Side-chain replacements in a minibinder against Halomonas FlhE

The target was the flagellar protein FlhE from Halomonas. Its binding site lay mostly across a set of strands, where a small hydrophobic patch sat among several arginines.

Target sequence: MYGRRRCRAWPLLLWLVSGMAQAAGSWVERAPSLHVGLVDREAISAPLESHGQSAAGRVIGDVRWRFQLPPGSTVAARLCHPGGCVPLSGQRGMTRALEGLAADVPLRFRFALKAGQAPLSVEGLQVIVNYR

The starting design was a helical minibinder of 93 residues: QNELELSEELYEQFDEFARRFQAAQRAARSEEDLREAFQDIFFDLQMYLYENGIASSSSEVGEYMAAFFAFFQSRRDLTEEGREIFEQLLASQ

Predicted starting complex, target first:
Amino acid sequence: MYGRRRCRAWPLLLWLVSGMAQAAGSWVERAPSLHVGLVDREAISAPLESHGQSAAGRVIGDVRWRFQLPPGSTVAARLCHPGGCVPLSGQRGMTRALEGLAADVPLRFRFALKAGQAPLSVEGLQVIVNYR
Amino acid sequence: QNELELSEELYEQFDEFARRFQAAQRAARSEEDLREAFQDIFFDLQMYLYENGIASSSSEVGEYMAAFFAFFQSRRDLTEEGREIFEQLLASQ
Repeated sequence: MYGRRRCRAWPLLLWLVSGMAQAAGSWVERAPSLHVGLVDREAISAPLESHGQSAAGRVIGDVRWRFQLPPGSTVAARLCHPGGCVPLSGQRGMTRALEGLAADVPLRFRFALKAGQAPLSVEGLQVIVNYR
Repeated sequence: QNELELSEELYEQFDEFARRFQAAQRAARSEEDLREAFQDIFFDLQMYLYENGIASSSSEVGEYMAAFFAFFQSRRDLTEEGREIFEQLLASQ
């Protein structure tokens, strides 16, 4: 019968499960420049994908993005994944709208000319995907 | 990892980035111009760190950006406005 034993060890063994905290990480990618020449149809970038295993099993925290337009130009821009798209404002920014998606999903930029715009090239297509 | 290893190649790149920030300070016609130029150069430096395997997380990038900022301030003129913008970029990671 162990009823008279000290149970002091029990309160001392409060969970040292500080296992490998899921380390935050990032991946980055560029896509080739893209000609936006059709008024009635989006131009779609090459896929932006993680390369390697570090994003597997993780989720997106935020995405930072940039592209470059000719001076004085604007464009309708979206960042897309298989489940949908988020609109982008300006030529650079950060979005949390993809938070919680699998961190290794492929992303694509999509661009559309606004009414009355001449064709243009979009350069410097880049993402930084921060995941947890 | 309190001390970062800064190779000779990385120091050369830091100096090149510092020259770009400094040139942006001289060329800017408004605070908004300066902020936009700094945001672009800052993004380029982040991309350089990631693409060359120097950093693999936003925490590591933050450490290298702080080291870059100390390097820049010690070697080249940074205006008060430029310092404030850079500090905002560091904080808004």

All structures and outcomes here were computed, and none was measured in an experiment.

The binder's second helix supplied most of the starting interface. Its F43, Q46, M47 and Y50 covered the surface around target V28, Q126 and I128, while D40, D44 and E51 formed salt bridges with target arginines R66, R92 and R30. The following loop ran beside target S26, and the end of the fourth helix reached target R64. Each mutant was built on and compared with the working design, meaning the best design up to that point.

The first mutant was S56H+S92E. Binder S56, in the loop, shared a backbone hydrogen bond with target S26, and binder S92 bonded through its backbone to target R64. The pair came out ahead in the prediction and became the working design. Both new residues kept those bonds, while binder E51 stopped packing against target R30 but retained its salt bridge. The contacts did not explain the gain, and neither replacement could be credited alone.

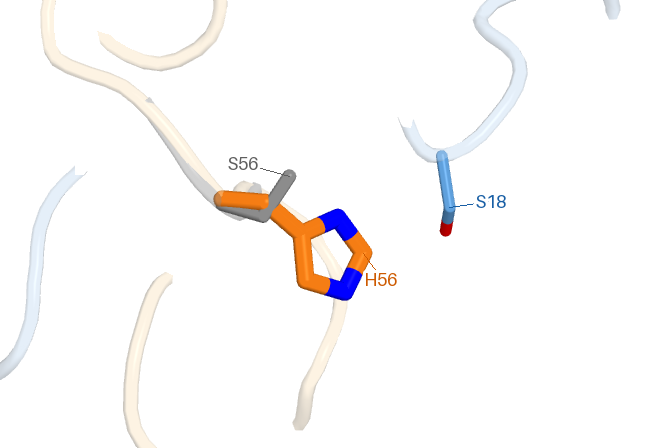
Binder S56H near target S18, with the old binder laid onto the new pose, the old side chain in gray, the new one in orange and the target in blue. Throughout, dashed lines are the polar contacts of just the one model drawn; the description keeps to bonds found in a majority of the models.

In Y11R+M47Y, binder Y11 had no lasting contact with FlhE, whereas M47 lay against target V28, R30, Q126 and I128. Predicted affinity fell sharply. R11 made no stable contact, and Y47 added hydrogen bonds to target R30 and the E29 backbone. However, binder Q46 left target I128, and H56 and S58 lost their bonds to target S26. The rigid ring may have won its local contacts by unseating its neighbours, although an effect of Y11R on the fold remained possible.

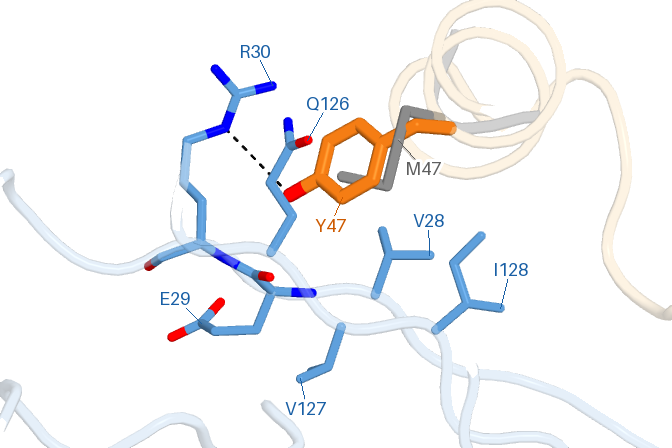
Binder M47Y among target V28, E29, R30, Q126 and I128.

E36L+Y50F altered two positions on the second helix. E36 only grazed target R92, while Y50 rested on target S26, V28 and I128 and hydrogen-bonded to S26. This mutant was expected to be a weaker binder. F50 preserved the packing but had no hydroxyl for the bond, and binder Q39 lost its hydrogen bond and packing with target R92. Either loss could have contributed.

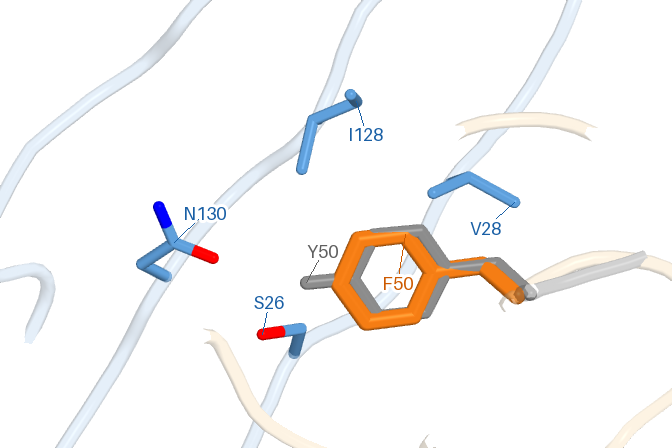
Binder Y50F with target S26, V28, I128 and N130.

E51W replaced the binder glutamate that formed a salt bridge with target R30. It came out behind in the prediction. The tryptophan spread over target V28, E29 and R30, and binder M47 lost touch with R30. Extra surface contact was apparently a poor exchange for a complementary charge.

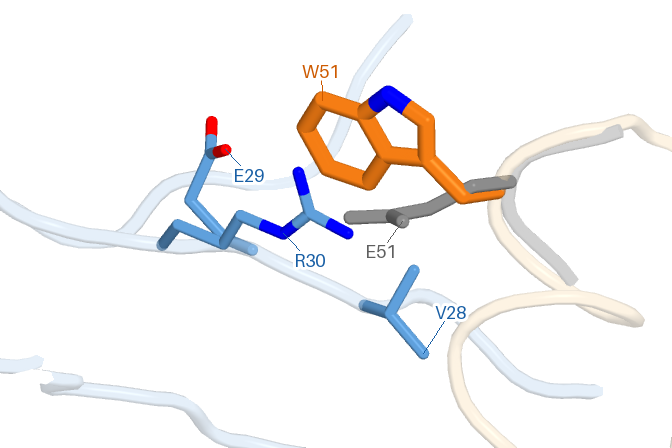
Binder E51W beside target V28, E29 and R30.

S57E changed a loop serine that sat against target G25, and it was predicted to be harmful. E57 still touched G25, but the backbone bonds from binder S58 to target S26 and from binder E92 to target R64 disappeared. A longer, charged side chain may have prevented the loop from settling as closely.

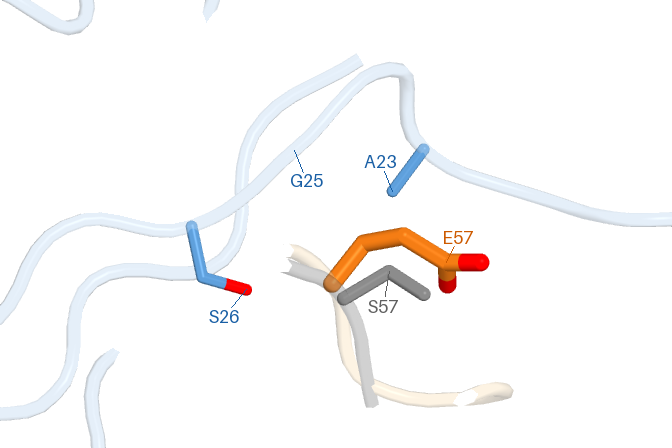
Binder S57E near target A23, G25 and S26, with the old binder laid onto the new pose.

E63A removed a charge from the binder's third helix, at a position with no persistent target contact. Predicted affinity was essentially unchanged, and the replacement was not kept. Alanine found no partner either, suggesting that this glutamate added little to the interface.

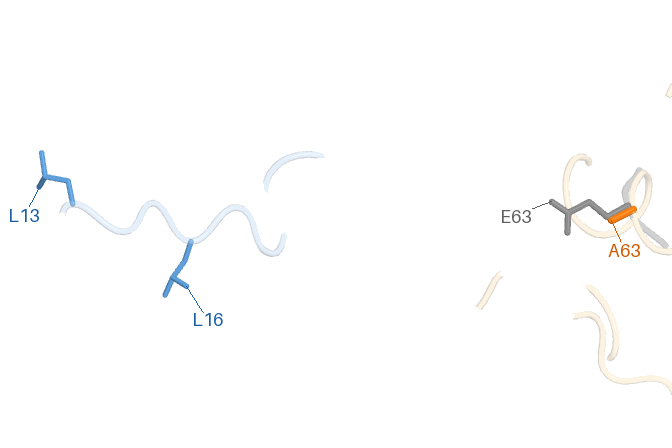
Binder E63A with target L13 and L16.

In F14H+Q93N, binder F14 had no regular contact with the target, and the terminal Q93 just brushed target R64. The mutant came out about level in the prediction and was set aside. H14 stayed out of the interface. N93 gained a backbone bond to target R64 as binder E92 lost its own, and binder F43 picked up contact with target R92. Passing a bond between neighbours probably brought little net change.

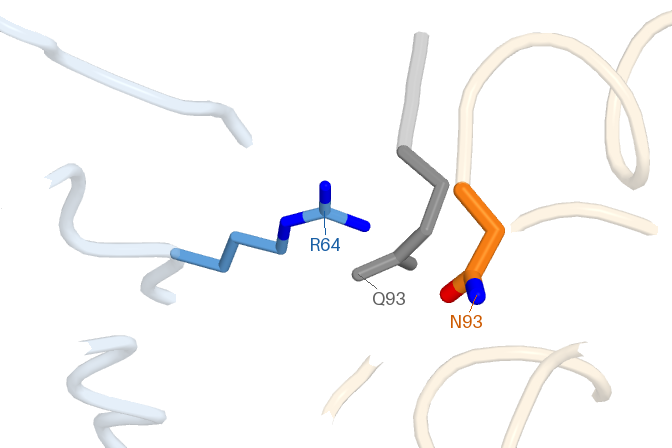
Binder Q93N beside target R64.

S57T+E63N changed the binder serine against target G25 together with the unengaged glutamate of the third helix. Predicted affinity fell. T57 still met G25 and N63 had no lasting partner, but the binder shifted on the target. Since both glutamate and threonine at position 57 accompanied a decline, the loop plausibly preferred a small, unbranched residue, though E63N could have shared the blame.

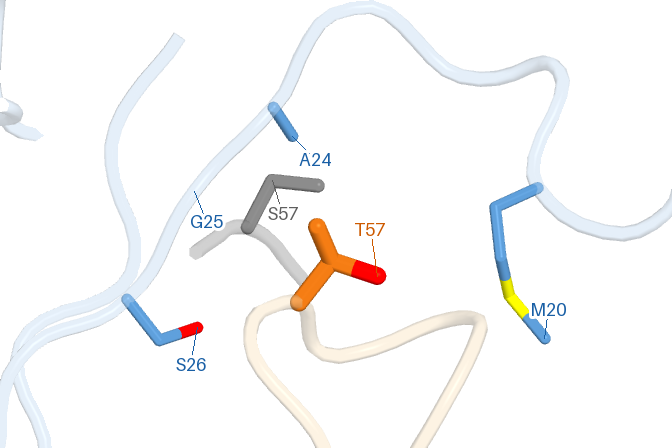
Binder S57T with target M20, A24, G25 and S26.

E3R+E92R reversed a charge near each end of the binder. E3 had no stable target contact, and E92 bonded through its backbone to target R64. The result was expected to be a weaker binder. Position 3 remained unengaged and the bond at position 92 survived, so the contacts gave no explanation. Added positive charge may have been unwelcome near an arginine-rich site.

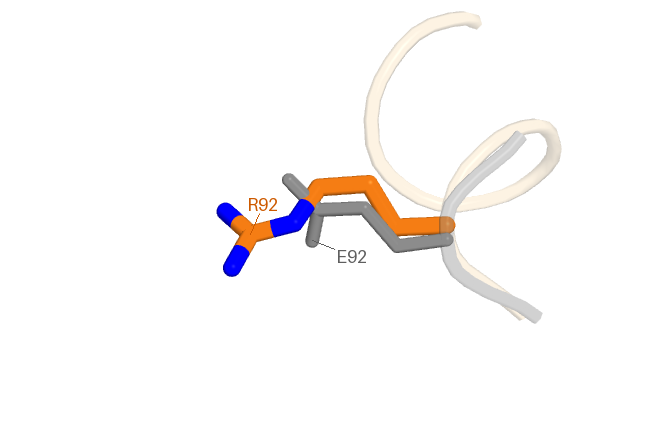
Binder E92R, with no target residue close enough to be drawn.

Y11F+E63A involved two binder residues without sustained contact with FlhE. The combination was predicted to be harmless, but offered no gain and was not adopted. Neither new residue joined the interface. The hydroxyl of Y11 seemed dispensable, which left open whether its ring was.

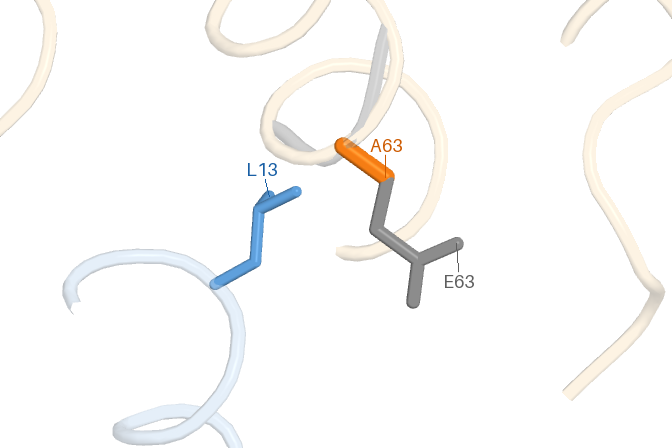
Binder E63A near target L13, with the old binder laid onto the new pose.

E51M+E63R replaced the salt-bridge partner of target R30 and, again, the free glutamate on the third helix. It came out far behind in the prediction. M51 leaned on target V28 and R30, binder M47 lost its contact with R30, and R63 found no steady partner. As with tryptophan, packing apparently failed to make up for the salt bridge. Reversing the charge at position 63 may have deepened the loss, but that replacement was not tested alone.

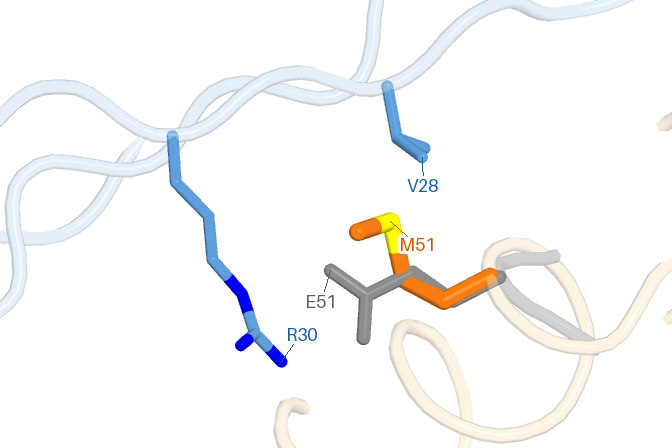
Binder E51M against target V28 and R30.

E36D shortened the binder glutamate that only grazed target R92. Predicted affinity rose, and D36 joined H56 and E92 in the working design. The aspartate formed both a salt bridge and a backbone hydrogen bond with target R92. Because the charge was unchanged, geometry was the likely cause: with one methylene fewer, the carboxylate had less freedom and seemed better placed to meet the arginine.

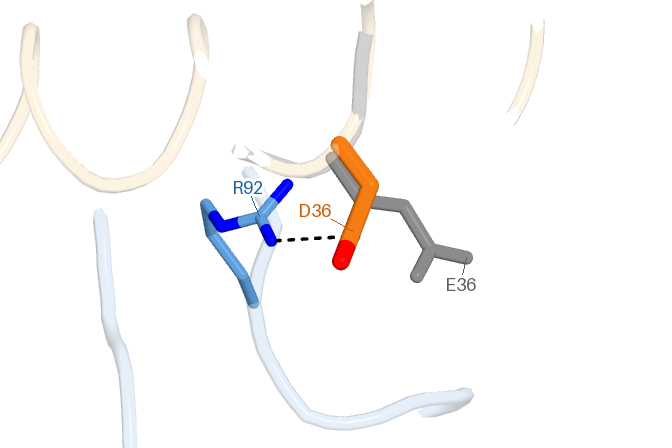
Binder E36D beside target R92.

M47Y+S58K changed the methionine lying over target V28, R30, Q126 and I128, along with the third-helix serine whose backbone bonded to target S26. Together they were predicted to be harmful. Y47 hydrogen-bonded to the backbone of target E29 and R30 but did not touch I128. K58 lost the S26 bond, paired with target D62 and touched N130, close to the like charges of target R64 and R96. Binder Q46 and S57 also left target I128 and G25, respectively, again suggesting that a ring at position 47 disturbed the surrounding fit.

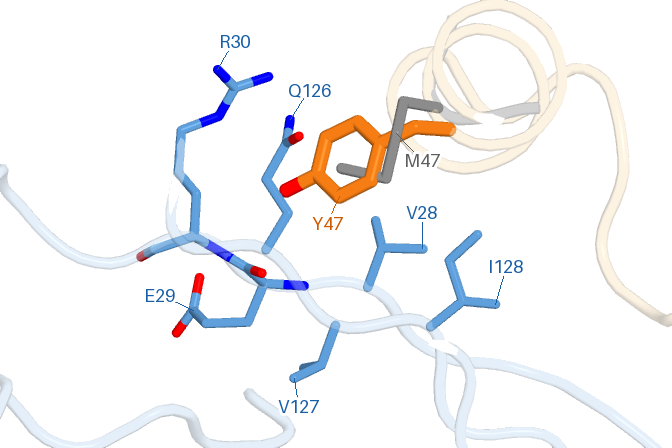
Binder M47Y with target V28, E29, R30, Q126 and I128.

In Q46E+M47F, both original binder residues touched target I128, with M47 also covering V28, R30 and Q126. This mutant was expected to be a much weaker binder. E46 traded its packing for a salt bridge with target R64, and F47 kept the methionine's partners while adding target E29. Meanwhile, binder S57 lost target G25 and S58 lost its bond to target S26. Every aromatic tried at position 47 thus coincided with lost contacts around the loop, perhaps because a ring could not adapt as methionine did. The share due to Q46E was unresolved.

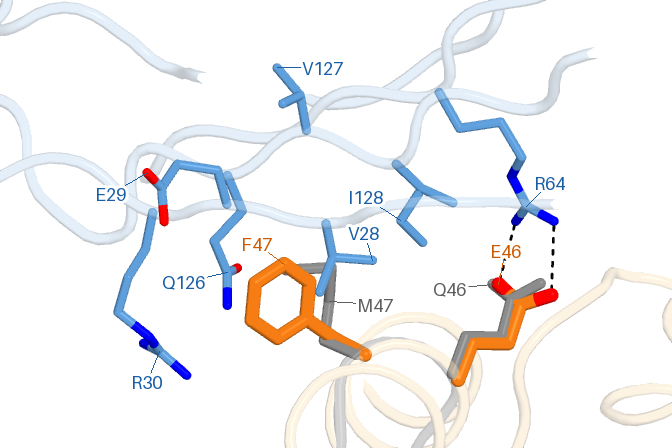
Binder Q46E+M47F with target V28, E29, R30, R64, Q126 and I128, the old binder laid onto the new pose.

Q39Y+F43W enlarged two residues of the second helix. Q39 touched and hydrogen-bonded to target R92, and F43 nestled among target R64, W65, R66, R92, Q126 and I128. Predicted affinity stayed about the same, so the working design stood. Y39 touched R92 without the hydrogen bond, and W43 kept most of the packing, leaving R92 but gaining a bond to Q126. Binder D36 lost its backbone bond to target R92. There seemed to be room for a larger ring here, with gains and losses perhaps cancelling.

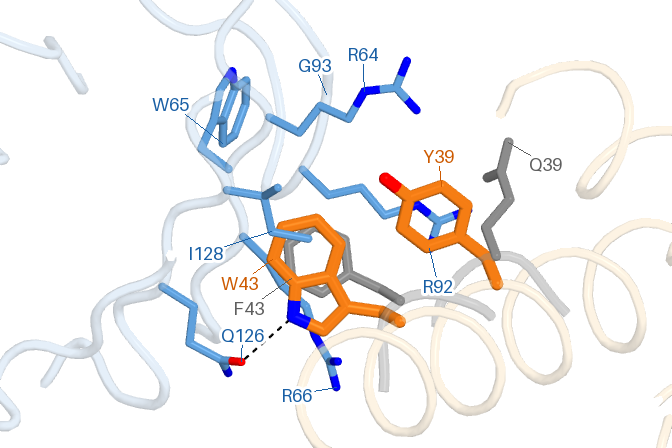
Binder Q39Y+F43W among target R64, W65, R66, R92, Q126 and I128.

S58K alone replaced the serine whose backbone bonded to target S26. It came out roughly even in the prediction and was not retained. K58 kept that bond, touched target N130 and formed a salt bridge with target D62, a benefit possibly offset by repulsion from target R64 and R96. Its neutrality pointed to the tyrosine as the source of the decline in M47Y+S58K.

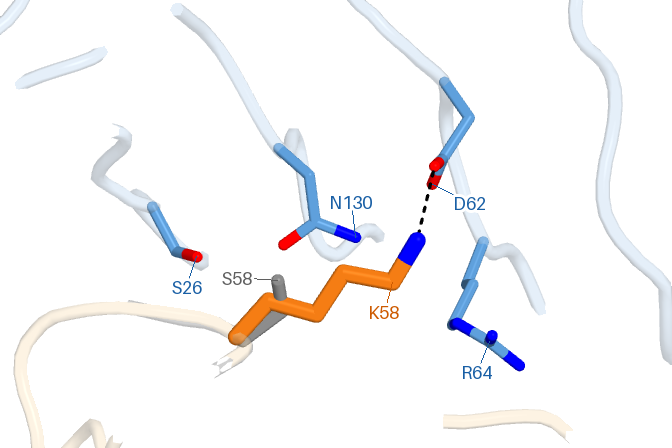
Binder S58K with target S26, D62, R64 and N130.

The best design overall carried E36D+S56H+S92E. It came out far ahead of the starting design in the prediction, and its interface was modelled with confidence.

Final sequence: QNELELSEELYEQFDEFARRFQAAQRAARSEEDLRDAFQDIFFDLQMYLYENGIAHSSSEVGEYMAAFFAFFQSRRDLTEEGREIFEQLLAEQ

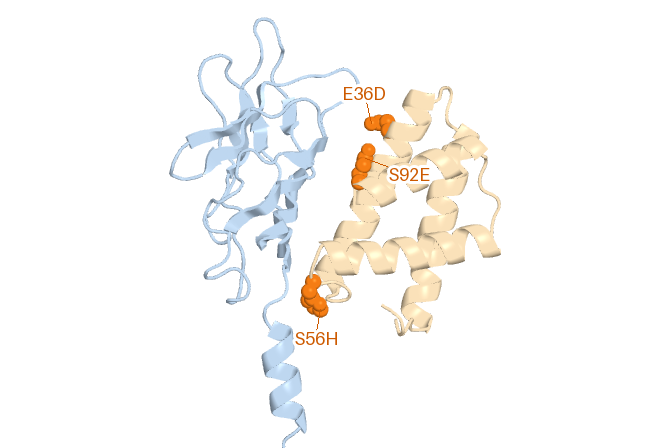
The whole final complex, with the target in pale blue, the binder in pale orange and the side chains that differ from the start as orange spheres.

Against this target, the predictions favored a helix with a hydrophobic centre flanked by acidic residues. The centre comprised an aromatic at binder position 43, a flexible methionine at 47 and a tyrosine at 50 that both packed and bonded to target S26, with Q46 helping to cover target I128. Around it, D36, Q39, D40 and D44 engaged target R66 and R92, and E51 paired with target R30. Aspartate was preferred to glutamate at position 36, while the case for D40 and D44 rested on their modelled contacts alone.

Beyond that helix, the predictions favored keeping binder positions 56 to 58 close to target G25 and S26, with a small serine at 57, and carrying H56 and E92 together. They argued against aromatics at position 47, hydrophobic residues in place of E51, larger side chains at 57 and, more tentatively, turning surface glutamates into arginines. New contacts were generally not predicted to help when they cost an existing salt bridge or the close backbone fit beside target S26.